Researcher: The target is a collagen-like protein from Verrucomicrobiae, with this sequence: MPFDPALPADGSPLSSAVMRGQLTGLKSLIDALQTILQAQIDGVTTVAPEDPAAVTVSVVGDTLHFTFAIPQGFPGSDGQEGPPGPPGEVSFSDLSDAIAGTSANSDSVAFLGQSADPDYNSSQLQAILDKLDELIGVLRRGGS

The starting minibinder is: SGNHVLSKKQLKQLLRQAKKVLRKNLPPERAKFLIFAIEALLETAEKYSLTAKLLKQILRDAMAKILADDPKVQKIVLDFIDKFFKDNN

The predicted pose of the binder on its target:
Amino acid sequence: MPFDPALPADGSPLSSAVMRGQLTGLKSLIDALQTILQAQIDGVTTVAPEDPAAVTVSVVGDTLHFTFAIPQGFPGSDGQEGPPGPPGEVSFSDLSDAIAGTSANSDSVAFLGQSADPDYNSSQLQAILDKLDELIGVLRRGGS
Amino acid sequence: SGNHVLSKKQLKQLLRQAKKVLRKNLPPERAKFLIFAIEALLETAEKYSLTAKLLKQILRDAMAKILADDPKVQKIVLDFIDKFFKDNN
């Protein structure tokens, strides 16, 4: 049943069949309004280092179109990575991952060299905390 | 199949994981620009209810073009995209 905004007629008895037909017709019209079947990147443009990055999005028919403007200043990524900023909260696993990505920085930090005691050992925990602080200090930039 | 639409929760997961991958593998300024690009793609995907197949396609195409000068990081990012959509099929 096609959607007819004049139904149900004023003063007519309510019919579940008519109302269901109107809701189904309305849903069909809504579904037809925004069918995107394709998307494409029209271009990636390098802009001056001082220009802002930008993304444009437009719809033409059933196709989304994107363009990207990327500031120049990333000449093949030289692999030089600074230490992470001051940590909010860092797990040992997250710290190990950061060190693997910046292995040259980690060369200045010696291994802790301990095996875990079978029971809690507060001196060993303190040594772990101290080593983490040392590692973070090597990785940080600017005045902490 | 990829004919389904990712939920808002799945899109937030994709963005969070993409940020982690980009920040780990790129200088901060470049990671910032790529995160901006992915945010725009995901915002558009939510607005137009793009299928998972179409979203994967446009993410891969965008990252391949933007990272054309860095094949090592390009591969890492494309592999991440492929894995995310496989895991969330």

Modeller: None of these binders has been made or tested, so every structure and binding effect is a prediction.

Researcher: What happens with F to K at position 36 and L to I at position 54 of the binder?

Modeller: The mutant is a poorer predicted binder, so the start remains our baseline. There, F36 lies against target A53, A54 and V55, and L54 against target I36, Q38 and A39. The mutant has no reliable placement. A charged lysine probably suits that nonpolar strand badly, but either mutation could be responsible.

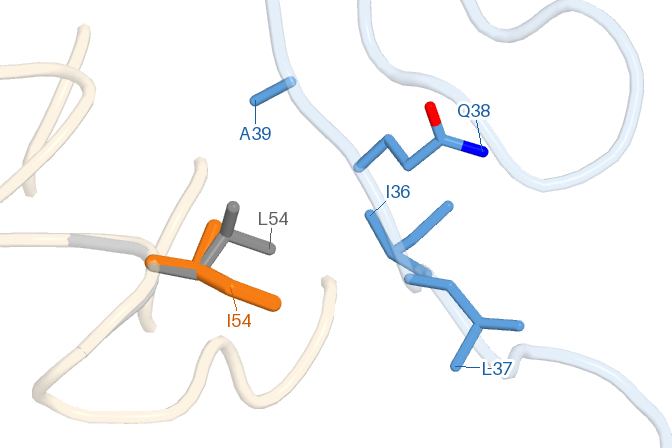
L to I at position 54 is overlaid on the baseline pose near target I36, Q38 and A39, with the old side chain gray, the new one orange and target residues blue. In every panel, a dashed line is a polar contact in that particular model; a bond that most other predictions lack is treated as absent in the text.

Researcher: And F to A at position 33?

Modeller: That is a far better predicted binder and becomes the baseline. This helix 2 position touches target P71 with either side chain, but the binder shifts and its K65 loses contact with target V44. The contacts alone don't explain the gain; perhaps the large ring keeps the helix from settling beside the proline.

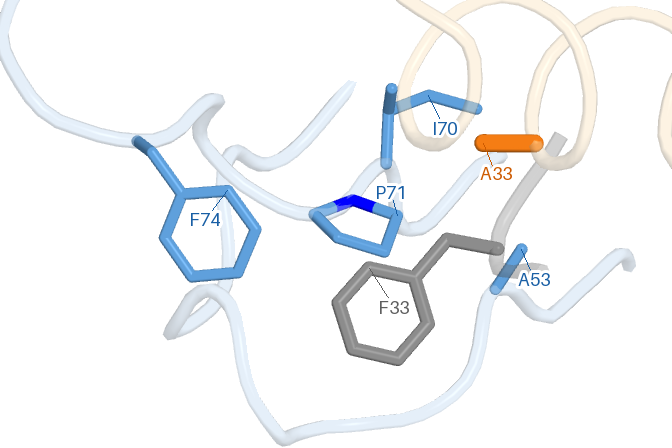
F to A at position 33 is shown with target A53, I70, P71 and F74.

Researcher: How about F to T at position 36 with Y to L at position 48?

Modeller: It is a far poorer predicted binder. In the baseline, F36 covers target A53 through V55, and Y48 reaches target I36, V59 and L64. The mutant cannot be placed with confidence. Losing both rings plausibly leaves too little surface to cover these hydrophobic patches.

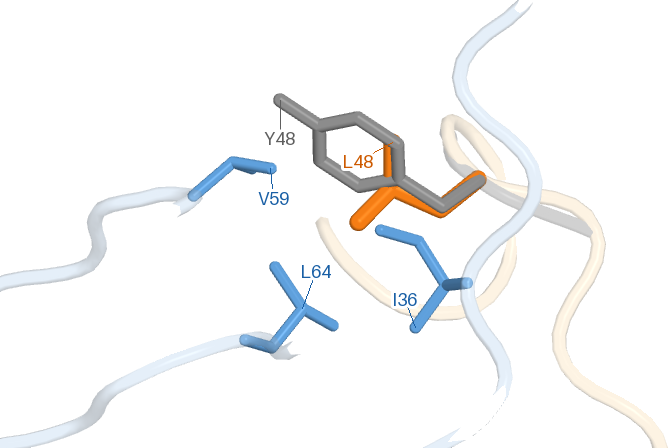
Y to L at position 48 is overlaid on the baseline pose beside target I36, V59 and L64.

Researcher: What does A to W at position 40 do?

Modeller: It gives a poorer predicted binder. The alanine, in helix 2, touches target V55. Tryptophan reaches target V57 too, but the pose moves, suggesting that making room for the ring costs more than the added contact returns.

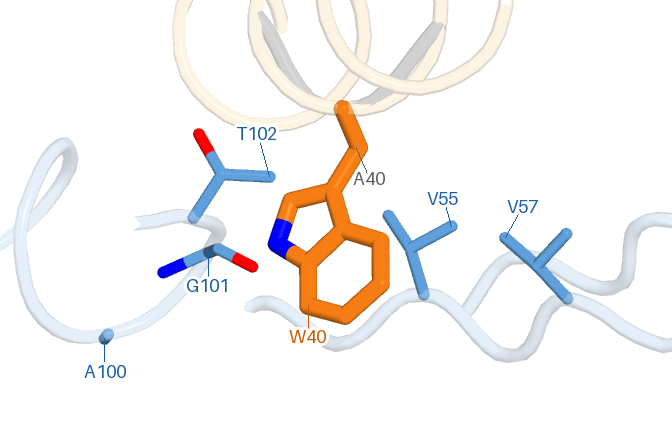
A to W at position 40 is shown with target residues including V55 and V57.

Researcher: And E to H at position 29 with A to I at position 40?

Modeller: This is a better predicted binder, and both mutations carry forward. Histidine keeps the glutamate's contact with target F74 and adds a hydrogen bond to the backbone of target P49. Isoleucine stays on target V55, perhaps filling the space better than alanine without tryptophan's bulk. Elsewhere, binder Y48 gains target Q34 and binder L54 loses target I36. Neither mutation can take the credit alone.

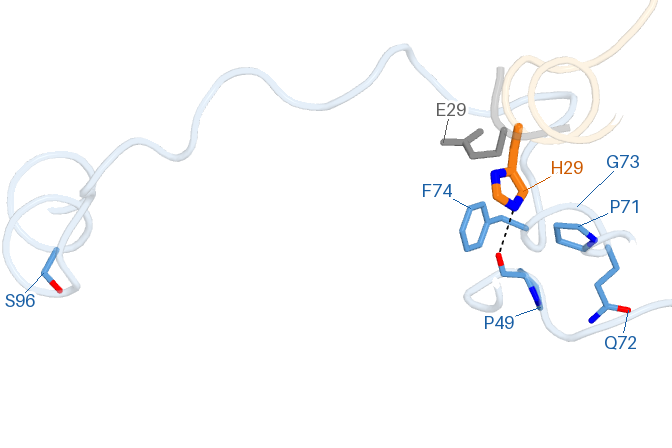
E to H at position 29 is shown with target residues including P49 and F74.

Researcher: What about I to L at position 66?

Modeller: The result is a poorer predicted binder. Both side chains reach from helix 3 to target V44, F68 and I70, and binder L54 even regains target I36. The contacts offer no explanation, though isoleucine's branching may fit this patch more closely.

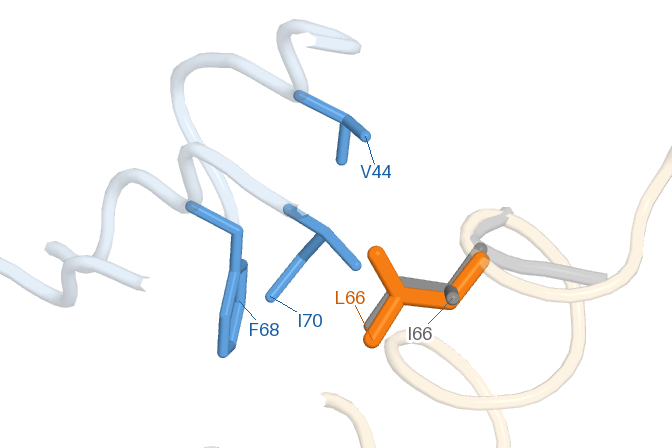
I to L at position 66 is shown against target V44, F68 and I70.

Researcher: And I to W at position 66?

Modeller: That makes a much poorer predicted binder. Tryptophan meets the same target residues, but the binder shifts: its H29 loses the hydrogen bond to target P49, its F36 leaves target A54, and its L41 leaves target F68. The bulky ring seems to disturb distant parts of the interface.

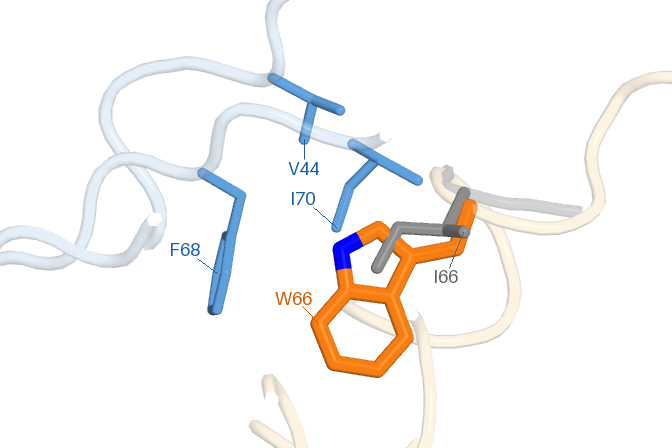
I to W at position 66 is shown beside target V44, F68 and I70.

Researcher: Suppose we combine L to A at position 50 with I to V at position 66.

Modeller: We get a far poorer predicted binder, with no dependable pose. The baseline's L50, in the loop between helices 2 and 3, rests on target I36 and L64, while its I66 meets the patch around target F68. Shortening both probably thins the hydrophobic packing at two separate sites.

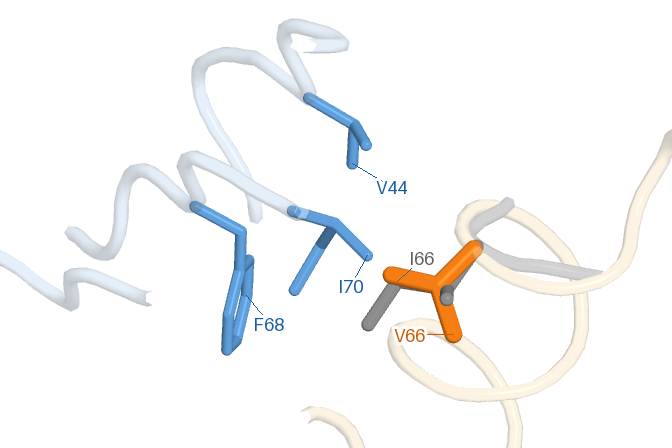
I to V at position 66 is overlaid on the baseline pose near target V44, F68 and I70.

Researcher: What of L to S at position 41 and L to H at position 54?

Modeller: This mutant is also a far poorer predicted binder, and its placement is uncertain. Binder L41 normally sits against target F66 and F68, and binder L54 against target Q38 and A39. Serine and histidine are more polar and likely substitute badly for leucine's nonpolar surface.

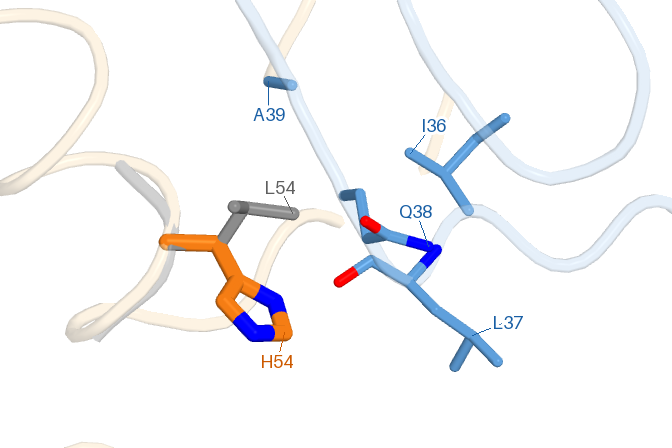
L to H at position 54 is overlaid on the baseline pose along target I36 through A39.

Researcher: And A to S at position 64 with K to Q at position 65?

Modeller: It is a comparable predicted binder, so the baseline stays. Position 64 makes no lasting target contact either way. Glutamine keeps the lysine's contact with target V44 but loses target I41, while binder P28 picks up target D78. This part of helix 3 appears to tolerate modest polar changes.

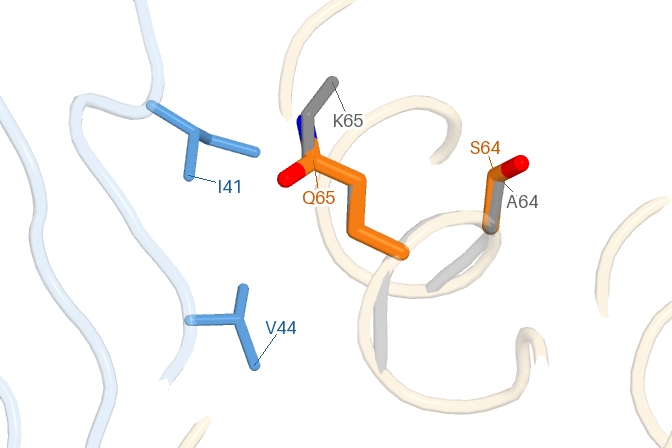
K to Q at position 65 and A to S at position 64 are shown with target I41 and V44.

Researcher: How do H to L at position 29 and I to Y at position 66 fare?

Modeller: Together they give a far poorer predicted binder with no trustworthy pose. Leucine's side chain cannot replace histidine's hydrogen bond to target P49, and tyrosine may crowd target V44, F68 and I70. The two effects can't be separated here.

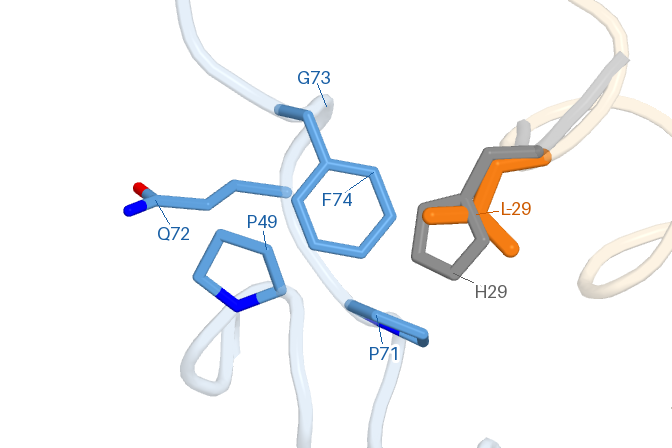
H to L at position 29 is overlaid on the baseline pose near target P49 and P71 through F74.

Researcher: What about R to Y at position 30 and L to F at position 50?

Modeller: That is a much poorer predicted binder. Arginine only grazes target I70 and P71, whereas tyrosine lies against target I70 and G73. Phenylalanine keeps target I36 and L64 and adds A39. But the binder moves: although its A62 gains target I41, its F36 loses target V55 and its T44 loses target L64. The new rings may be displacing helix 2 from the strands.

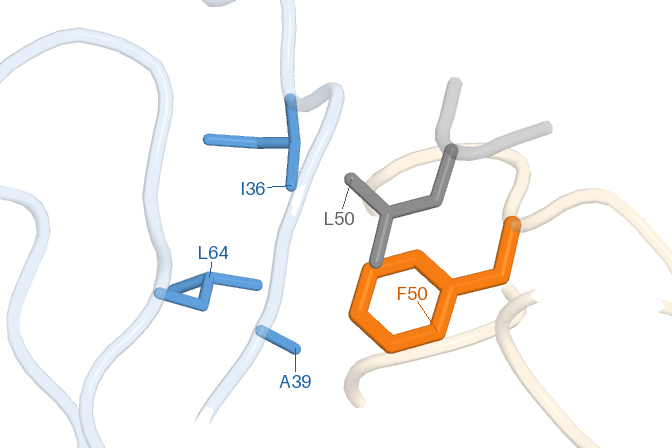
L to F at position 50 is shown with target I36, A39 and L64.

Researcher: And P to N at position 28 with L to I at position 41?

Modeller: This is a better predicted binder and our new baseline. Neither residue at position 28 holds a steady target contact, and isoleucine meets target F66 and F68 as leucine does. Binder I58 actually loses target Q40 and I41, so the contacts don't account for the gain. A closer fit against the aromatic rings or an altered start to helix 2 could contribute.

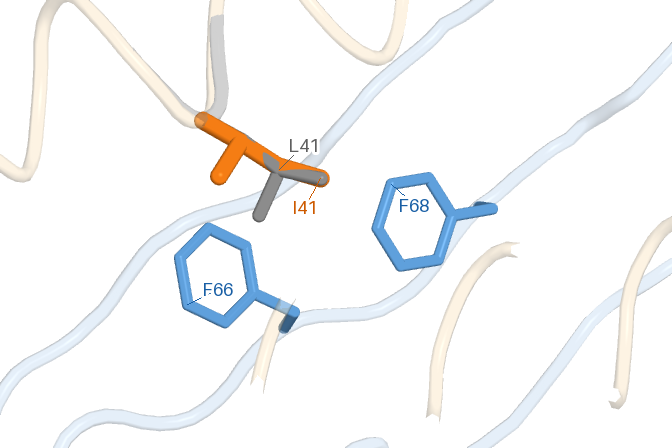
L to I at binder position 41 is shown against target F66 and F68.

Researcher: What follows from A to M at position 33 and L to A at position 54?

Modeller: A far poorer predicted binder, which cannot be reliably positioned. Methionine may bring back crowding beside target P71, while alanine probably falls short of target I36 and Q38, which the baseline's L54 touches.

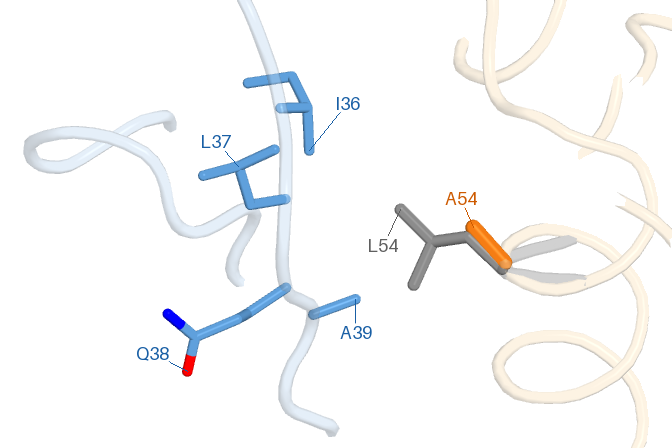
L to A at position 54 is overlaid on the baseline pose beside target I36 through A39.

Researcher: How about N to K at position 28 and Q to E at position 57?

Modeller: The mutant is about as good a predicted binder, and the baseline stands. Position 28 still has no stable partner. Glutamate lacks glutamine's amide donor, and the hydrogen bond to the backbone of target A39 disappears. The pose shifts and binder D61 gains target I41, so that bond may be dispensable or its loss offset.

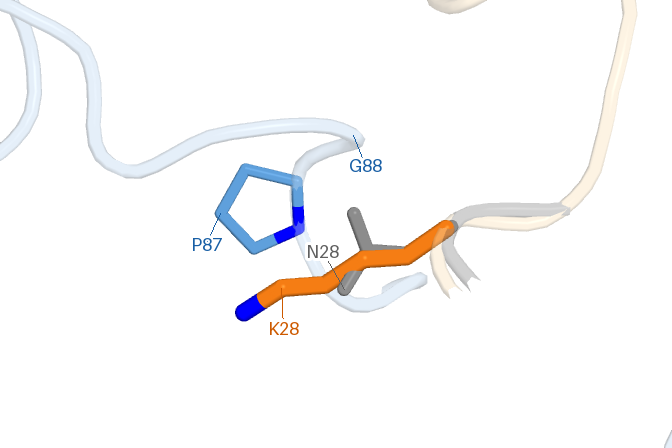
N to K at position 28 is shown with target P87 and G88.

Researcher: And L to F at position 14 with P to G at position 27?

Modeller: It is a similar predicted binder, and neither mutation is kept. Position 14, in helix 1, stays out of steady contact. Glycine only brushes target D78, where proline rests against it, but the binder shifts and its H29 and R30 gain backbone hydrogen bonds to that aspartate, possibly compensating.

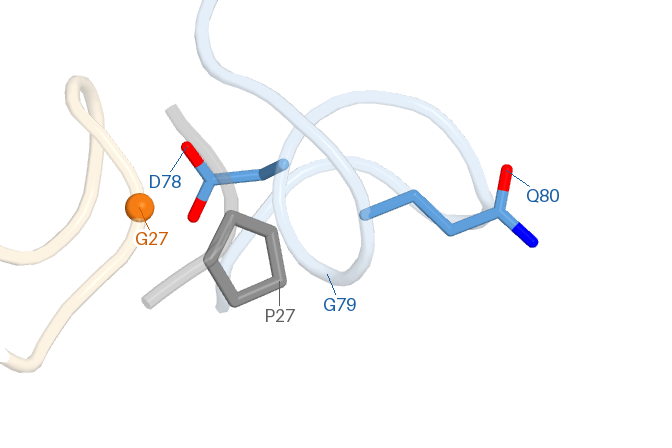
P to G at position 27 is shown near target D78, G79 and Q80.

Researcher: What about K to A at position 24 and L to S at position 50?

Modeller: That pair makes a far poorer predicted binder. Position 24 has no consistent target contact before or after. Serine gives up leucine's hold on target I36 and L64, the pose changes, and binder P27 leaves target D78. Lost hydrophobic packing is the likelier cause, though it isn't isolated.

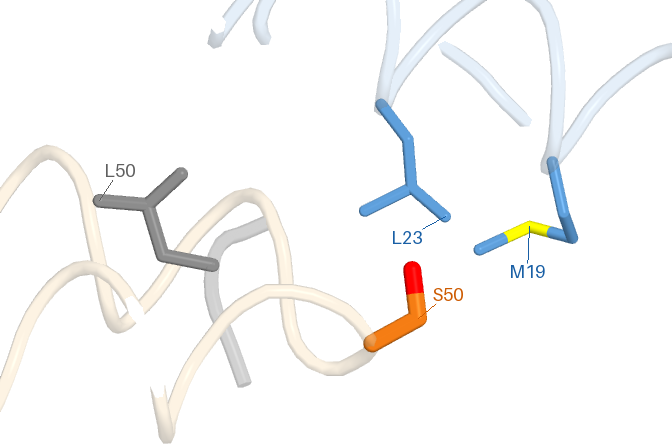
L to S at position 50 is shown in the mutant's pose with target M19 and L23.

Researcher: And A to L at position 33 with I to L at position 41?

Modeller: It is a much poorer predicted binder. Binder L41 retains target F66 and F68, and binder L33 touches target F74 as well as P71. The binder shifts, bringing its A62 onto target I41, but its P27 loses target D78 and its H29 loses the bond to target P49. This fits crowding at position 33, although reverting position 41 may contribute.

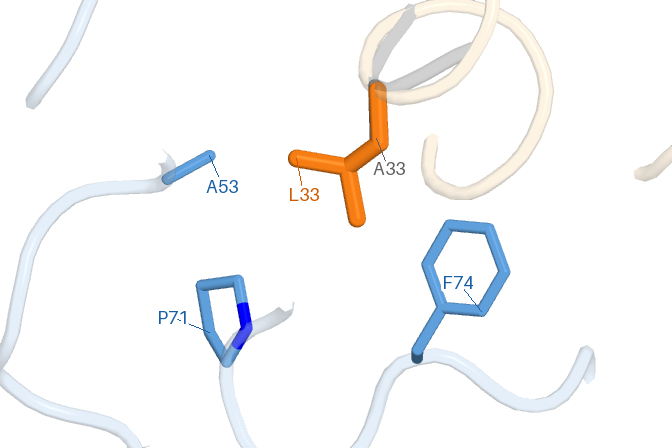
A to L at position 33 is shown with target A53, P71 and F74.

Researcher: What do P to N at position 27 and A to W at position 37 do?

Modeller: They produce a far poorer predicted binder whose pose is unresolved. In the baseline, P27 touches target D78 and A37 sits against target F68. Tryptophan probably cannot fit where a methyl group already meets that ring, though replacing the proline could matter too.

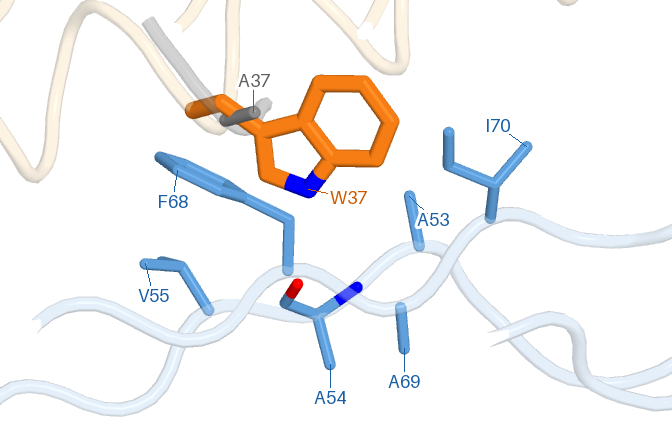
A to W at position 37 is shown with target A53 through V55 and F68 through I70.

Researcher: Which design is best overall?

Modeller: The one with P to N at position 28, E to H at position 29, F to A at position 33, A to I at position 40 and L to I at position 41. It is a far better predicted binder than the start, with a confidently modelled interface. Its sequence is: SGNHVLSKKQLKQLLRQAKKVLRKNLPNHRAKALIFAIEIILETAEKYSLTAKLLKQILRDAMAKILADDPKVQKIVLDFIDKFFKDNN

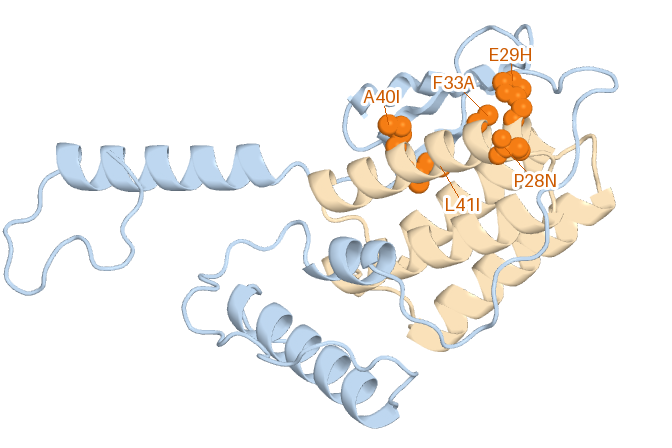
The whole complex shows the target in pale blue and the binder in pale orange, with side chains that differ from the start as orange spheres.

Researcher: So what does this target want from a binder?

Modeller: The predictions favor a closely fitted hydrophobic face on helices 2 and 3, laid across the target's strands. Binder I41, T44, I58 and A62 cover the region of target F66 and F68. Aromatic F36 and Y48 on the binder meet the patches around target V55 and L64, and binder L50 and L54 pack by target I36. At position 66, isoleucine is preferred even over leucine.

They also favor alanine at position 33, facing target P71, and probably at 37, facing target F68. A histidine at 29 that bonds to the backbone of target P49 is favored together with isoleucine at 40, as is asparagine at 28 with isoleucine at 41. Many of these preferences rest on paired mutations, so they are less certain individually.

Binder positions 14, 57, 64 and 65 look more tolerant. The predictions argue against bulky side chains at 33 and 37, tryptophan at 40 or 66, and small or polar replacements at the hydrophobic contacts. An added contact is a poor trade when it pushes the rest of the binder out of place.